# Antibody substitutions against a putative Se/S carrier protein

A lysine on one strand of the target meets both antibody chains, touching a heavy-chain aspartate and several light-chain residues. The target is a bacterial putative Se/S carrier protein-like domain-containing protein, and the binder is an antibody Fv. All structures and binding effects here are computed, not measured.

Target sequence: MSEYGIVLFDTTQAAIKAEKALDQAGIKTKLIPVPRHISANCGISLRFDVTLIAVVESELAAKGVPVSAVLPLEQT

Starting design: VH: QVQLVQSGAEVKKPGASVKVSCKASGYTFTDSEINWMRQAPGQGLEWMGWILPFIGLATYADKFQGRVTFTLDTSISTAYMELSRLRSDDTAVYYCARNSNLYTMEDDAFKIWGQGTLVTVSS VL: DVVMTQSPLSLPVTLGQPASISCRSSQSLVELSRKTYLHWYLQKPGQSPQLLIYLLSNRASGVPDRFSGSGSGTDFTLKISRVEAEDVGVYYCMQNLHARITFGQGTKLEIK

Folding the sequences together gives this model.
């Protein structure tokens, strides 16, 4: 089981907004490139503690941040 | 081996600018962030900010906002820190550092550091 | 920003004896009752800092088991069970839960 989950976005602006929103909620995140096994295209994603998937989904929805997916990083 | 190798020592006058380089090797440059710290002689470590190479996004500590700029040359896997309007209290060793890997189950702590670059500001 | 306060700032110890360094943060470093984002570094004379302990209590690769970290959400301790000559240097705590990373002032460990 991976220690991390990942949030995927359609735009860089959404990723930056998400990072700020989760930081304000006391959730540790890191902006990373979308893992290559998930997408061949360049893109930005947000890494977080996998145990916080439900919290991350709730916080981003509450803040109106559009996301493409939220999934465990092991979904290689 | 993963390495960060920094440019050599610099001597500058007050009011000038300095640009310190940090060349990465042994990994894909865009797979990690680069953090910058400094340490004045006999003093503690001070975080200056970070840059994310794959998009060029930078964050600066408040103390340095407006005087520091982080840039990149991805073709040579190199990060730069430029500090402007230098003062004598900017005399310090400047370090670049990164975590081990953005994708593994390791923490975000800085395991890989450059060797440091002494910048001396004197008239 | 989160203020990190170390004590003591100077720690003379006798070789072979235990040592203890305190670090306090102005805000909790615990992510939603999960991980504690508190790390310890050692800077030996003339060297770059090296990671000792990450996420409160985990020893970095190659770090002897005489080093241990512990603490609560705002009060942290680094312990060395038996100080050796190679342990001389300055110890820093660091937090990176909050986006703006901060270090403690450092604790200089010296052999008496």
């Amino acid at each position: 089981m991976s220690e991390y989950g990942i949030v995927l976005f359609d735009t860089t602006q959404a990723a930056i907004k998400a990072e700020k929103a989760l930081d304000q909620a006391g959730i540790k995140t890191k902006l990373i490139p979308v893992p290559r096994h998930i997408s061949a295209n360049c893109g930005i994603s947000l890494r977080f503690d996998v145990t916080l998937i439900a919290v991350v989904e709730s916080e981003l929805a509450a803040k109106g941040v559009p996301v493409s997916a939220v999934l465990p990083l092991e979904q290689t | 081996q993963v390495q960060l190798v920094q440019s050599g020592a610099e001597v500058k006058k007050p009011g000038a600018s300095v640009k310190v380089s940090c060349k990465a090797s042994g990994y894909t440059f865009t797979d990690s962030e680069i953090n910058w710290m400094r340490q004045a002689p006999g003093q503690g470590l001070e975080w200056m900010g970070w840059i994310l190479p794959f998009i060029g996004l930078a964050t600066y500590a408040d103390k340095f906002q407006g005087r520091v700029t982080f840039t990149l040359d991805t073709s040579i896997s190199t990060a730069y820190m430029e500090l402007s309007r230098l003062r004598s209290d900017d005399t310090a060793v400047y370090y670049c550092a990164r975590n081990s890997n953005l994708y593994t189950m390791e923490d975000d702590a800085f395991k890989i550091w450059g060797q440091g670059t002494l910048v001396t500001v004197s008239s | 920003d989160v203020v990190m306060t170390q004590s003591p700032l100077s720690l003379p110890v006798t070789l072979g004896q235990p040592a203890s360094i305190s670090c306090r943060s102005s805000q909790s470093l615990v992510e939603l009752s999960r991980k504690t984002y508190l790390h310890w570094y050692l800077q030996k004379p003339g060297q770059s800092p090296q990671l000792l302990i990450y996420l409160l209590s985990n020893r970095a690769s190659g770090v002897p088991d005489r080093f241990s970290g512990s603490g609560s959400g705002t009060d942290f301790t680094l312990k060395i069970s038996r100080v050796e000559a190679e342990d001389v240097g300055v110890y820093y705590c660091m937090q990176n839960l909050h986006a703006r990373i901060t270090f403690g002032q450092g604790t200089k460990l010296e052999i008496k």

Numbering is sequential along each chain. H: and L: mark the binder's heavy and light chains, while target residues, such as that lysine, Lys28, carry no prefix. Each variant is compared with the working design, the best so far.

## H:Tyr103→Val

H:Tyr103, in CDR-H3, rests against Pro35. What happens when a small branched side chain replaces its ring?

Result: Predicted binding is about the same, so the substitution is not kept. Valine finds no lasting contact, while H:Met105 reaches Tyr4 and L:Ser33 hydrogen-bonds to Asp49. The Pro35 contact may be dispensable, or these gains may offset its loss.

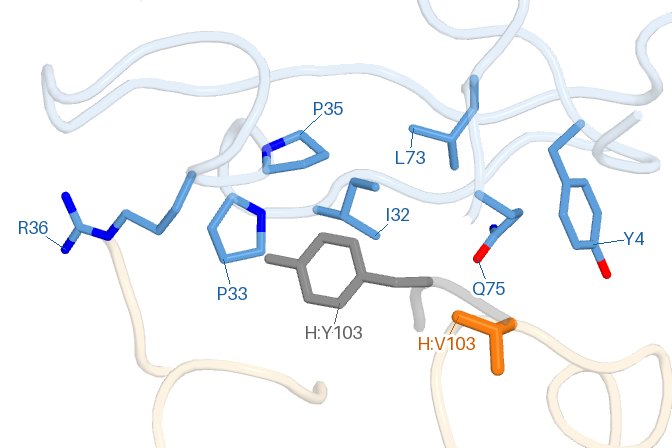
H:Tyr103→Val, with the old side chain gray, the new one orange, and target residues including Tyr4 and Pro35 blue. Throughout, dashed lines are the polar contacts of just the one model drawn; only those that persist from model to model count as bonds in the text.

## L:Asn96→Gln

In CDR-L3, L:Asn96 hydrogen-bonds to Lys28 through its own backbone. Does a longer amide matter?

Result: The variant comes out level in the prediction, and asparagine stays. Glutamine keeps the bond, presumably because the main chain supplies it.

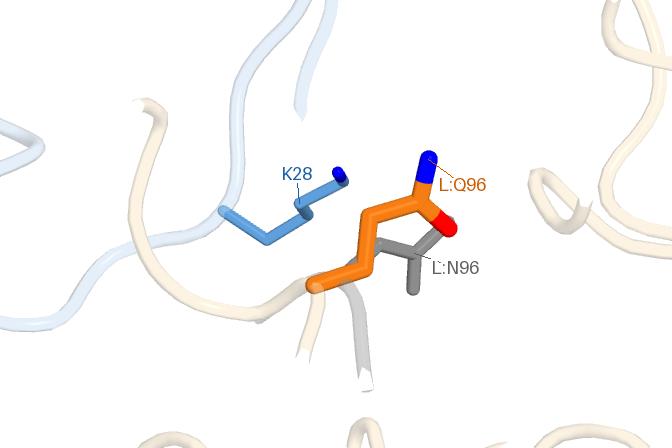
L:Asn96→Gln beside target Lys28.

## L:Lys35→Glu

L:Lys35, in CDR-L1, forms a salt bridge with Asp49. What does reversing its charge do?

Result: The modelled interaction gets weaker, and lysine stays. Glutamate has no steady partner. Losing the attraction to Asp49 probably outweighs the contacts gained by H:Met105 with Glu3 and Tyr4, and by L:Leu97 with Lys28.

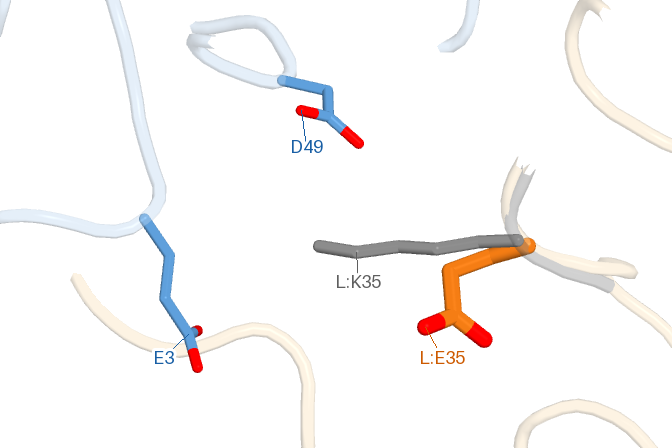
L:Lys35→Glu with target Glu3 and Asp49.

## L:Leu97→Gln

L:Leu97, in CDR-L3, only grazes Asp23, Gly26 and Lys28. How does a polar replacement fare?

Result: The predicted effect is neutral, so leucine remains. Glutamine hydrogen-bonds to the Gly26 backbone and H:Asp107 pairs with Lys30, while H:Tyr103 leaves Pro35. The new polar contacts may only repay the cost of displacing water.

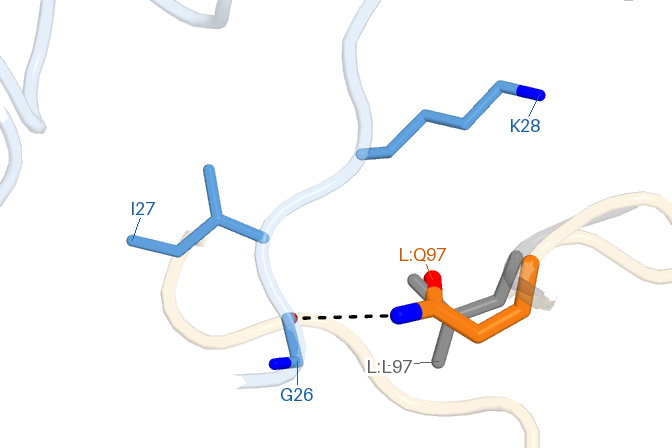
L:Leu97→Gln with target Gly26, Ile27 and Lys28.

## H:Asn99→Arg

H:Asn99, in CDR-H3, lightly brushes Lys30. What follows from putting a long, positive side chain here?

Result: This variant is expected to be a weaker binder and is set aside. Arginine lies against Lys30, bringing its charge close to both Lys30 and Arg47, so repulsion is the likely cause. Elsewhere, H:Met105 gains Tyr4 and H:Tyr103 loses Pro35.

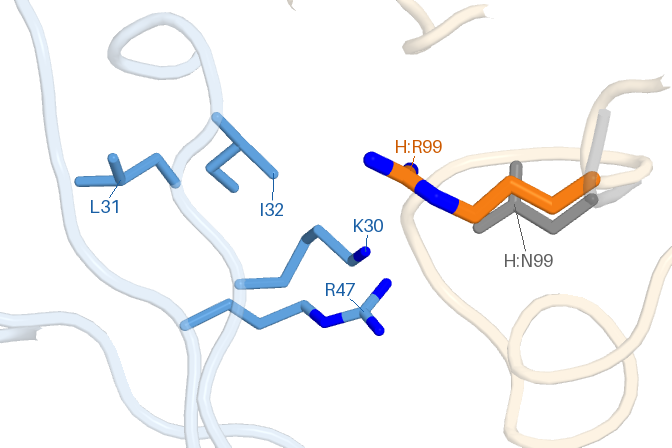
H:Asn99→Arg with target Lys30 and Arg47.

## H:Tyr103→Phe

The ring of H:Tyr103 touches Pro35 in the working design. Does its hydroxyl count?

Result: The modelled interaction holds steady, and tyrosine is retained. Phenylalanine settles against His37, Leu73 and Gln75 instead, while H:Leu102 loses Ile32. This looks like an even exchange of packing.

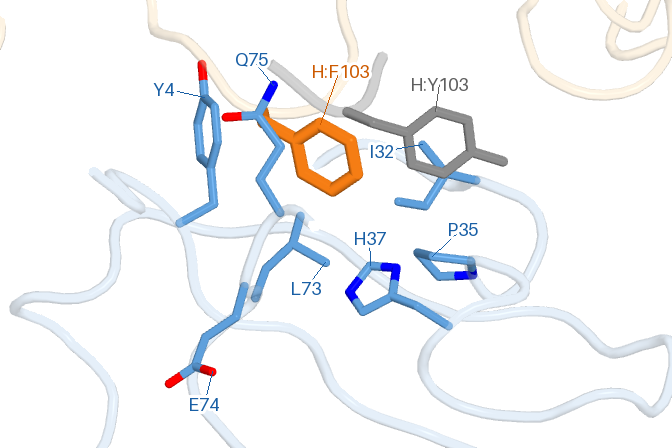
H:Tyr103→Phe with target Pro35, His37, Leu73 and Gln75.

## L:Asn96→Glu

L:Asn96 meets Lys28 through a main-chain hydrogen bond. What if its side chain becomes acidic?

Result: Predicted binding hardly moves, and the substitution is dropped. Glutamate keeps the bond and adds packing and a salt bridge with Lys28. That lysine already pairs with H:Asp108, so another acid may have little to offer.

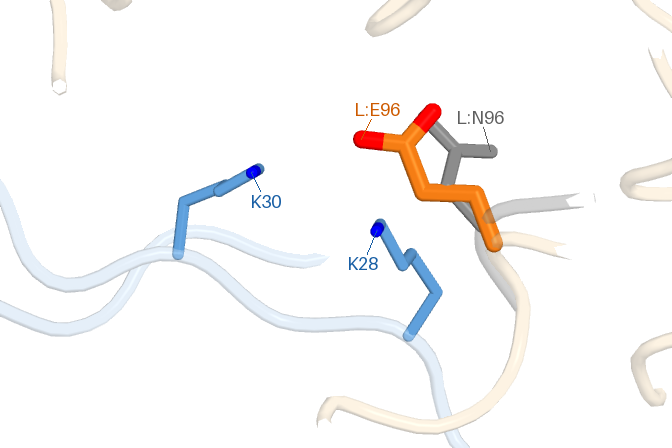
L:Asn96→Glu with target Lys28 and Lys30.

## L:Asn96→Thr

Threonine branches right beside the backbone that L:Asn96 uses to bond with Lys28. How does that shape suit the position?

Result: The variant is expected to bind about as well, leaving the working design unchanged. The backbone bond persists, as with glutamine and glutamate, suggesting that main-chain placement matters more here than side-chain identity.

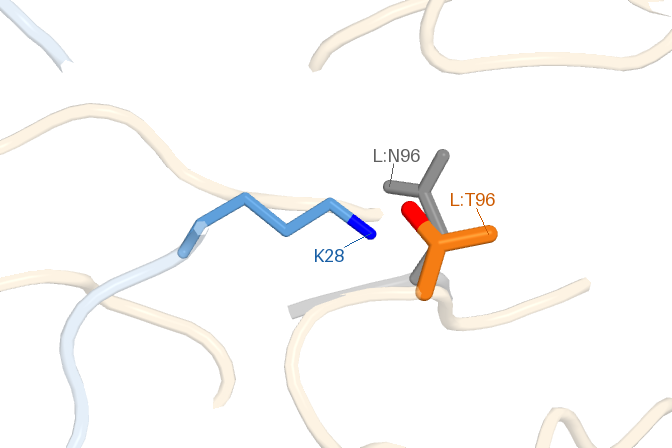
L:Asn96→Thr beside target Lys28.

## L:Leu32→Phe

L:Leu32, in CDR-L1, sits against the hydrophobic Ile27 and Leu52. What does an aromatic ring do there?

Result: The prediction is essentially a tie, so leucine stays. Phenylalanine keeps both partners and extends to Val55, but covering more of this surface apparently adds little.

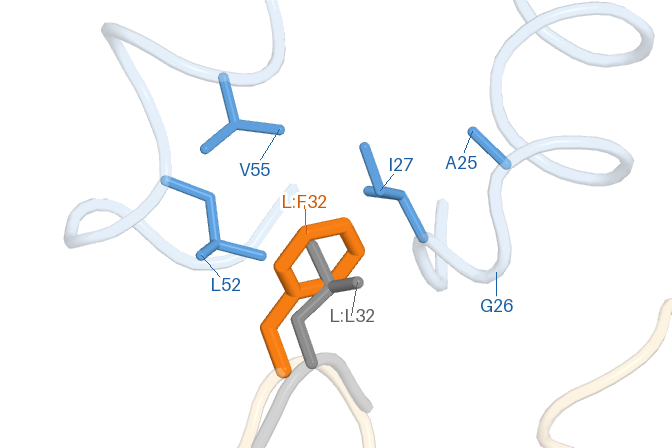
L:Leu32→Phe with target Ile27, Leu52 and Val55.

## H:Tyr103→Glu

Suppose the H:Tyr103 ring, which leans on Pro35, gives way to a flexible acid. How does the design respond?

Result: The predicted effect is negligible, and tyrosine remains. Glutamate touches Gln75 and hydrogen-bonds to it. Since valine, phenylalanine and glutamate all fare like tyrosine, this position probably contributes little.

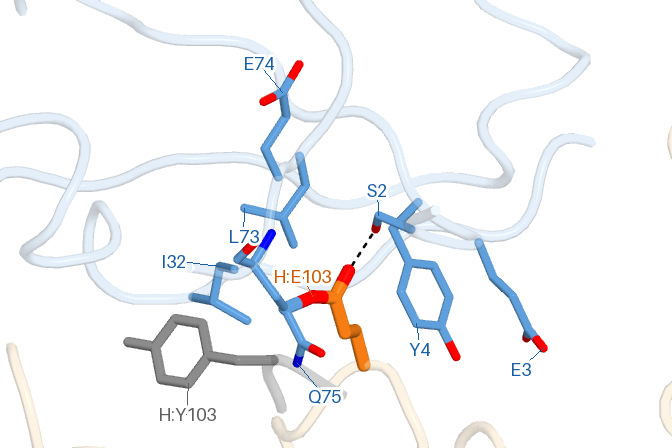
L73 and Gln75 of the target are shown with H:Tyr103→Glu.

## L:Glu31→Trp

L:Glu31, in CDR-L1, fits against Ile27, Lys28 and Leu52 and hydrogen-bonds to the Lys28 backbone, though it lies near the similarly charged Asp49. What happens with a large, neutral ring?

Result: Predicted binding is much weaker, and glutamate stays. Tryptophan still touches Ile27 and Lys28 but loses Leu52 and the hydrogen bond. Nearby, L:Leu32 now meets Asp49 and L:Lys35 meets Glu3. Glutamate probably anchors the loop by accepting a bond from the target's backbone, which tryptophan's ring cannot reproduce.

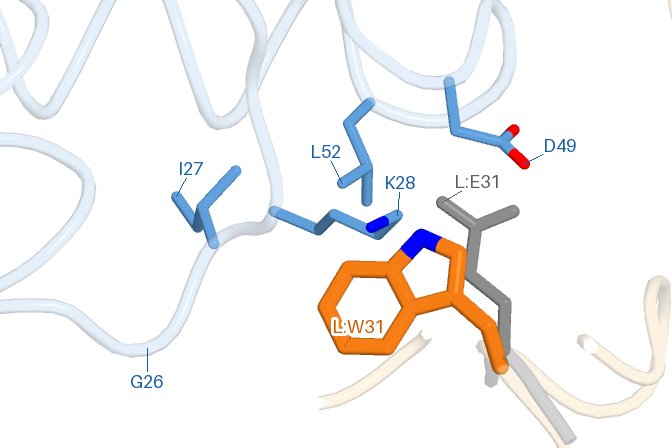
L:Glu31→Trp, with the old binder laid onto the new pose, near target Ile27, Lys28, Asp49 and Leu52.

## L:Leu32→Lys

L:Leu32 has nonpolar partners in Ile27 and Leu52. How does a charged side chain fare in its place?

Result: It comes out neither ahead nor behind in the prediction and is not adopted. Lysine keeps Ile27, loses Leu52 and hydrogen-bonds to the Ala25 backbone. Its hydrocarbon stem may partly stand in for leucine while its tip finds a polar partner.

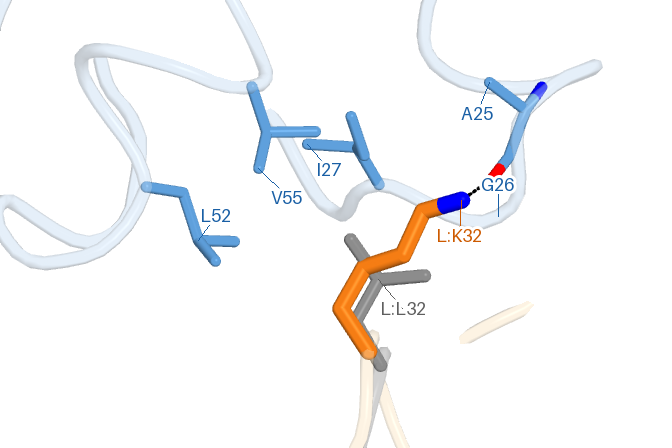
L:Leu32→Lys with target Ala25, Ile27 and Leu52.

## L:Tyr37→Glu

L:Tyr37, in CDR-L1, lies against Lys28. What comes of trading the ring for an acid?

Result: Modelled binding is little changed, so tyrosine stays. Glutamate touches Lys28 without forming a salt bridge, suggesting the ring is not essential. Elsewhere, H:Tyr103 shifts from Pro35 to Gln75, H:Met105 reaches Tyr4, and the backbones of L:Leu32 and Gly26 hydrogen-bond.

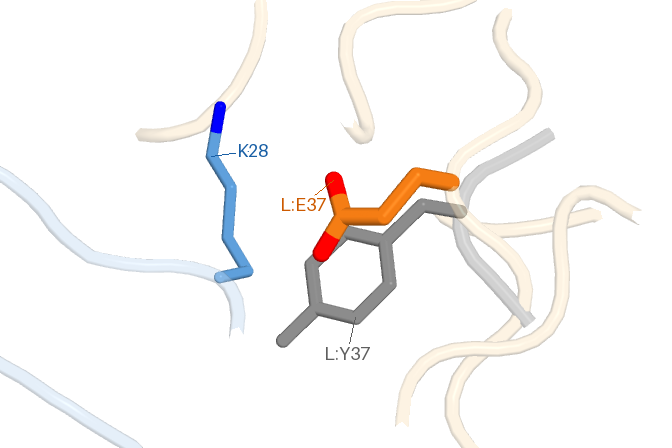
L:Tyr37→Glu beside target Lys28.

## L:Glu31→Arg

L:Glu31 bonds to the Lys28 backbone and touches Ile27 and Leu52, with the acidic Asp49 close by. How does a positive charge do here?

Result: The variant comes out far behind in the prediction and is discarded. No reliable bound arrangement emerges, so its contacts cannot be described. Like tryptophan, arginine lacks a side-chain hydrogen-bond acceptor, which may explain both outcomes.

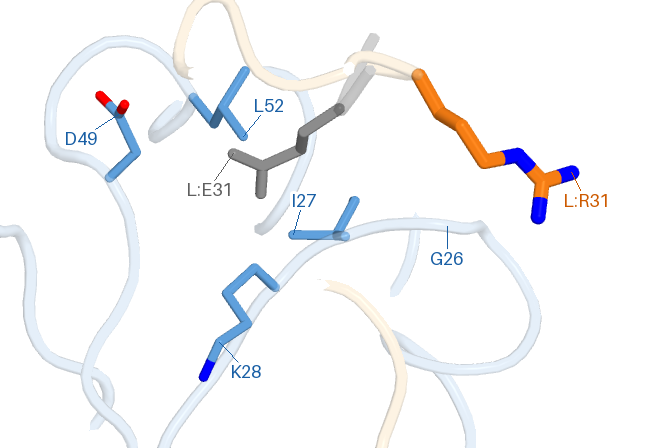
L:Glu31→Arg with target Ile27, Lys28, Asp49 and Leu52.

## L:Ala99→Ile

L:Ala99, in CDR-L3, scarcely reaches Asp23 on a target helix. What does a larger, branched side chain change?

Result: The modelled interaction gets stronger, and this variant becomes the working design. Isoleucine rests against Glu19 and Asp23, and its backbone hydrogen-bonds to Asp23, while H:Tyr103 lets go of Pro35. It probably fills space that alanine leaves open, since even acidic residues offer carbon atoms for packing.

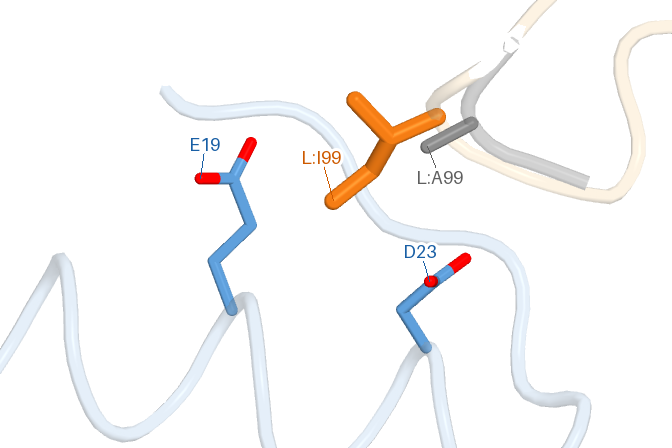
L:Ala99→Ile with target Glu19 and Asp23.

## L:Ile99→Trp

L:Ile99 now touches Glu19 and Asp23, with a backbone bond to the latter. What happens if the side chain grows again?

Result: The predicted effect is negative, so isoleucine is kept. Tryptophan holds no steady target contact, and L:Glu31 loses Leu52. Contacts gained by H:Tyr103 with Pro35, L:Leu32 with Ile27 and L:Ser33 with Asp49 do not compensate. The ring is probably too bulky to sit against the helix.

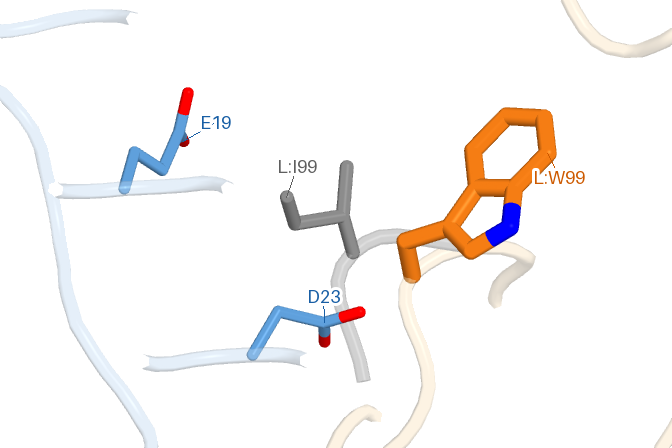
L:Ile99→Trp with target Glu19 and Asp23.

## L:Leu32→Pro

In the current working design, L:Leu32 contacts Val55. How does proline, which constrains the backbone, suit this loop?

Result: Predicted binding is stronger, and the substitution is carried forward. Proline touches Ile27 instead, a swap that does not by itself explain the gain. It may steady the loop beside L:Glu31 in a way phenylalanine and lysine cannot, although those variants lack L:Ile99 and are not a strict comparison.

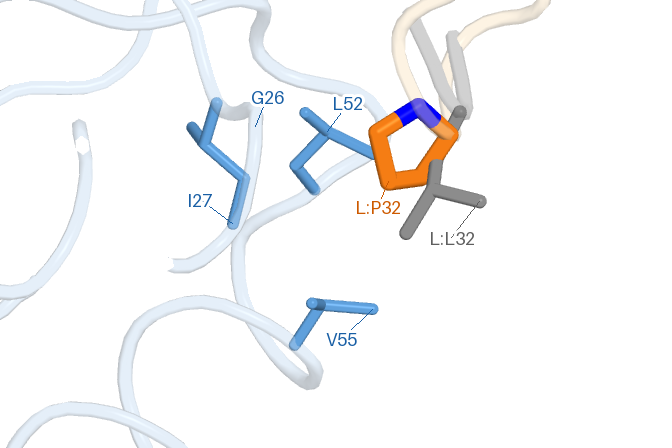
L:Leu32→Pro with target Ile27, Leu52 and Val55.

## L:Ala99→Ile with L:Leu32→Pro

The best design overall carries these two substitutions and is expected to be a much stronger binder than the start.

Final design: VH: QVQLVQSGAEVKKPGASVKVSCKASGYTFTDSEINWMRQAPGQGLEWMGWILPFIGLATYADKFQGRVTFTLDTSISTAYMELSRLRSDDTAVYYCARNSNLYTMEDDAFKIWGQGTLVTVSS VL: DVVMTQSPLSLPVTLGQPASISCRSSQSLVEPSRKTYLHWYLQKPGQSPQLLIYLLSNRASGVPDRFSGSGSGTDFTLKISRVEAEDVGVYYCMQNLHIRITFGQGTKLEIK

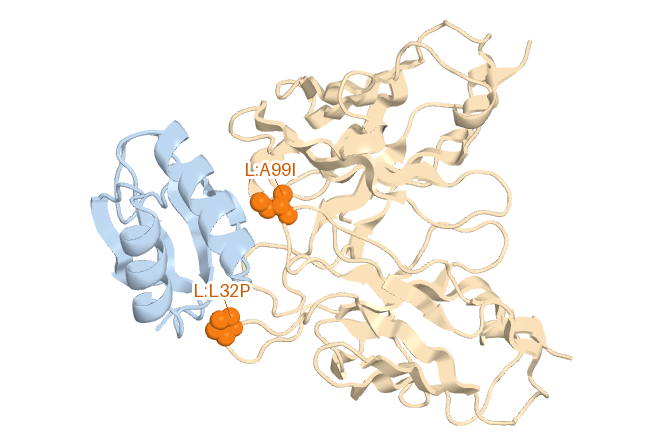
The whole final complex, with the target pale blue, the binder pale orange, and side chains that differ from the start as orange spheres.

## What does this target want from a binder?

The predictions favor glutamate at L:31, bonded to the Lys28 backbone, and a positive side chain at L:35 to pair with Asp49. They also favor proline at L:32 against Ile27, and a medium-sized branched side chain, isoleucine, at L:99 against Glu19 and Asp23.

In the final model, the heavy chain meets the target's basic patch with acids: H:Glu33 pairs with Lys30, H:Asp107 with Arg47, and H:Asp108 with both. Hydrophobic packing comes from H:Phe54 on Leu31, Ile32, Pro33 and Ile44, from H:Leu52 on Leu31, and from H:Leu57 on Ile16. No variant alters these positions, so their importance is inferred from contacts alone.

H:103, L:37, L:96 and L:97 tolerate the replacements tried, and new contacts there bring no predicted gain. The predictions argue against arginine at H:99 beside the basic patch, an acid at L:35, a bulky ring at L:99 and, most strongly, exchanging L:Glu31 for tryptophan or arginine.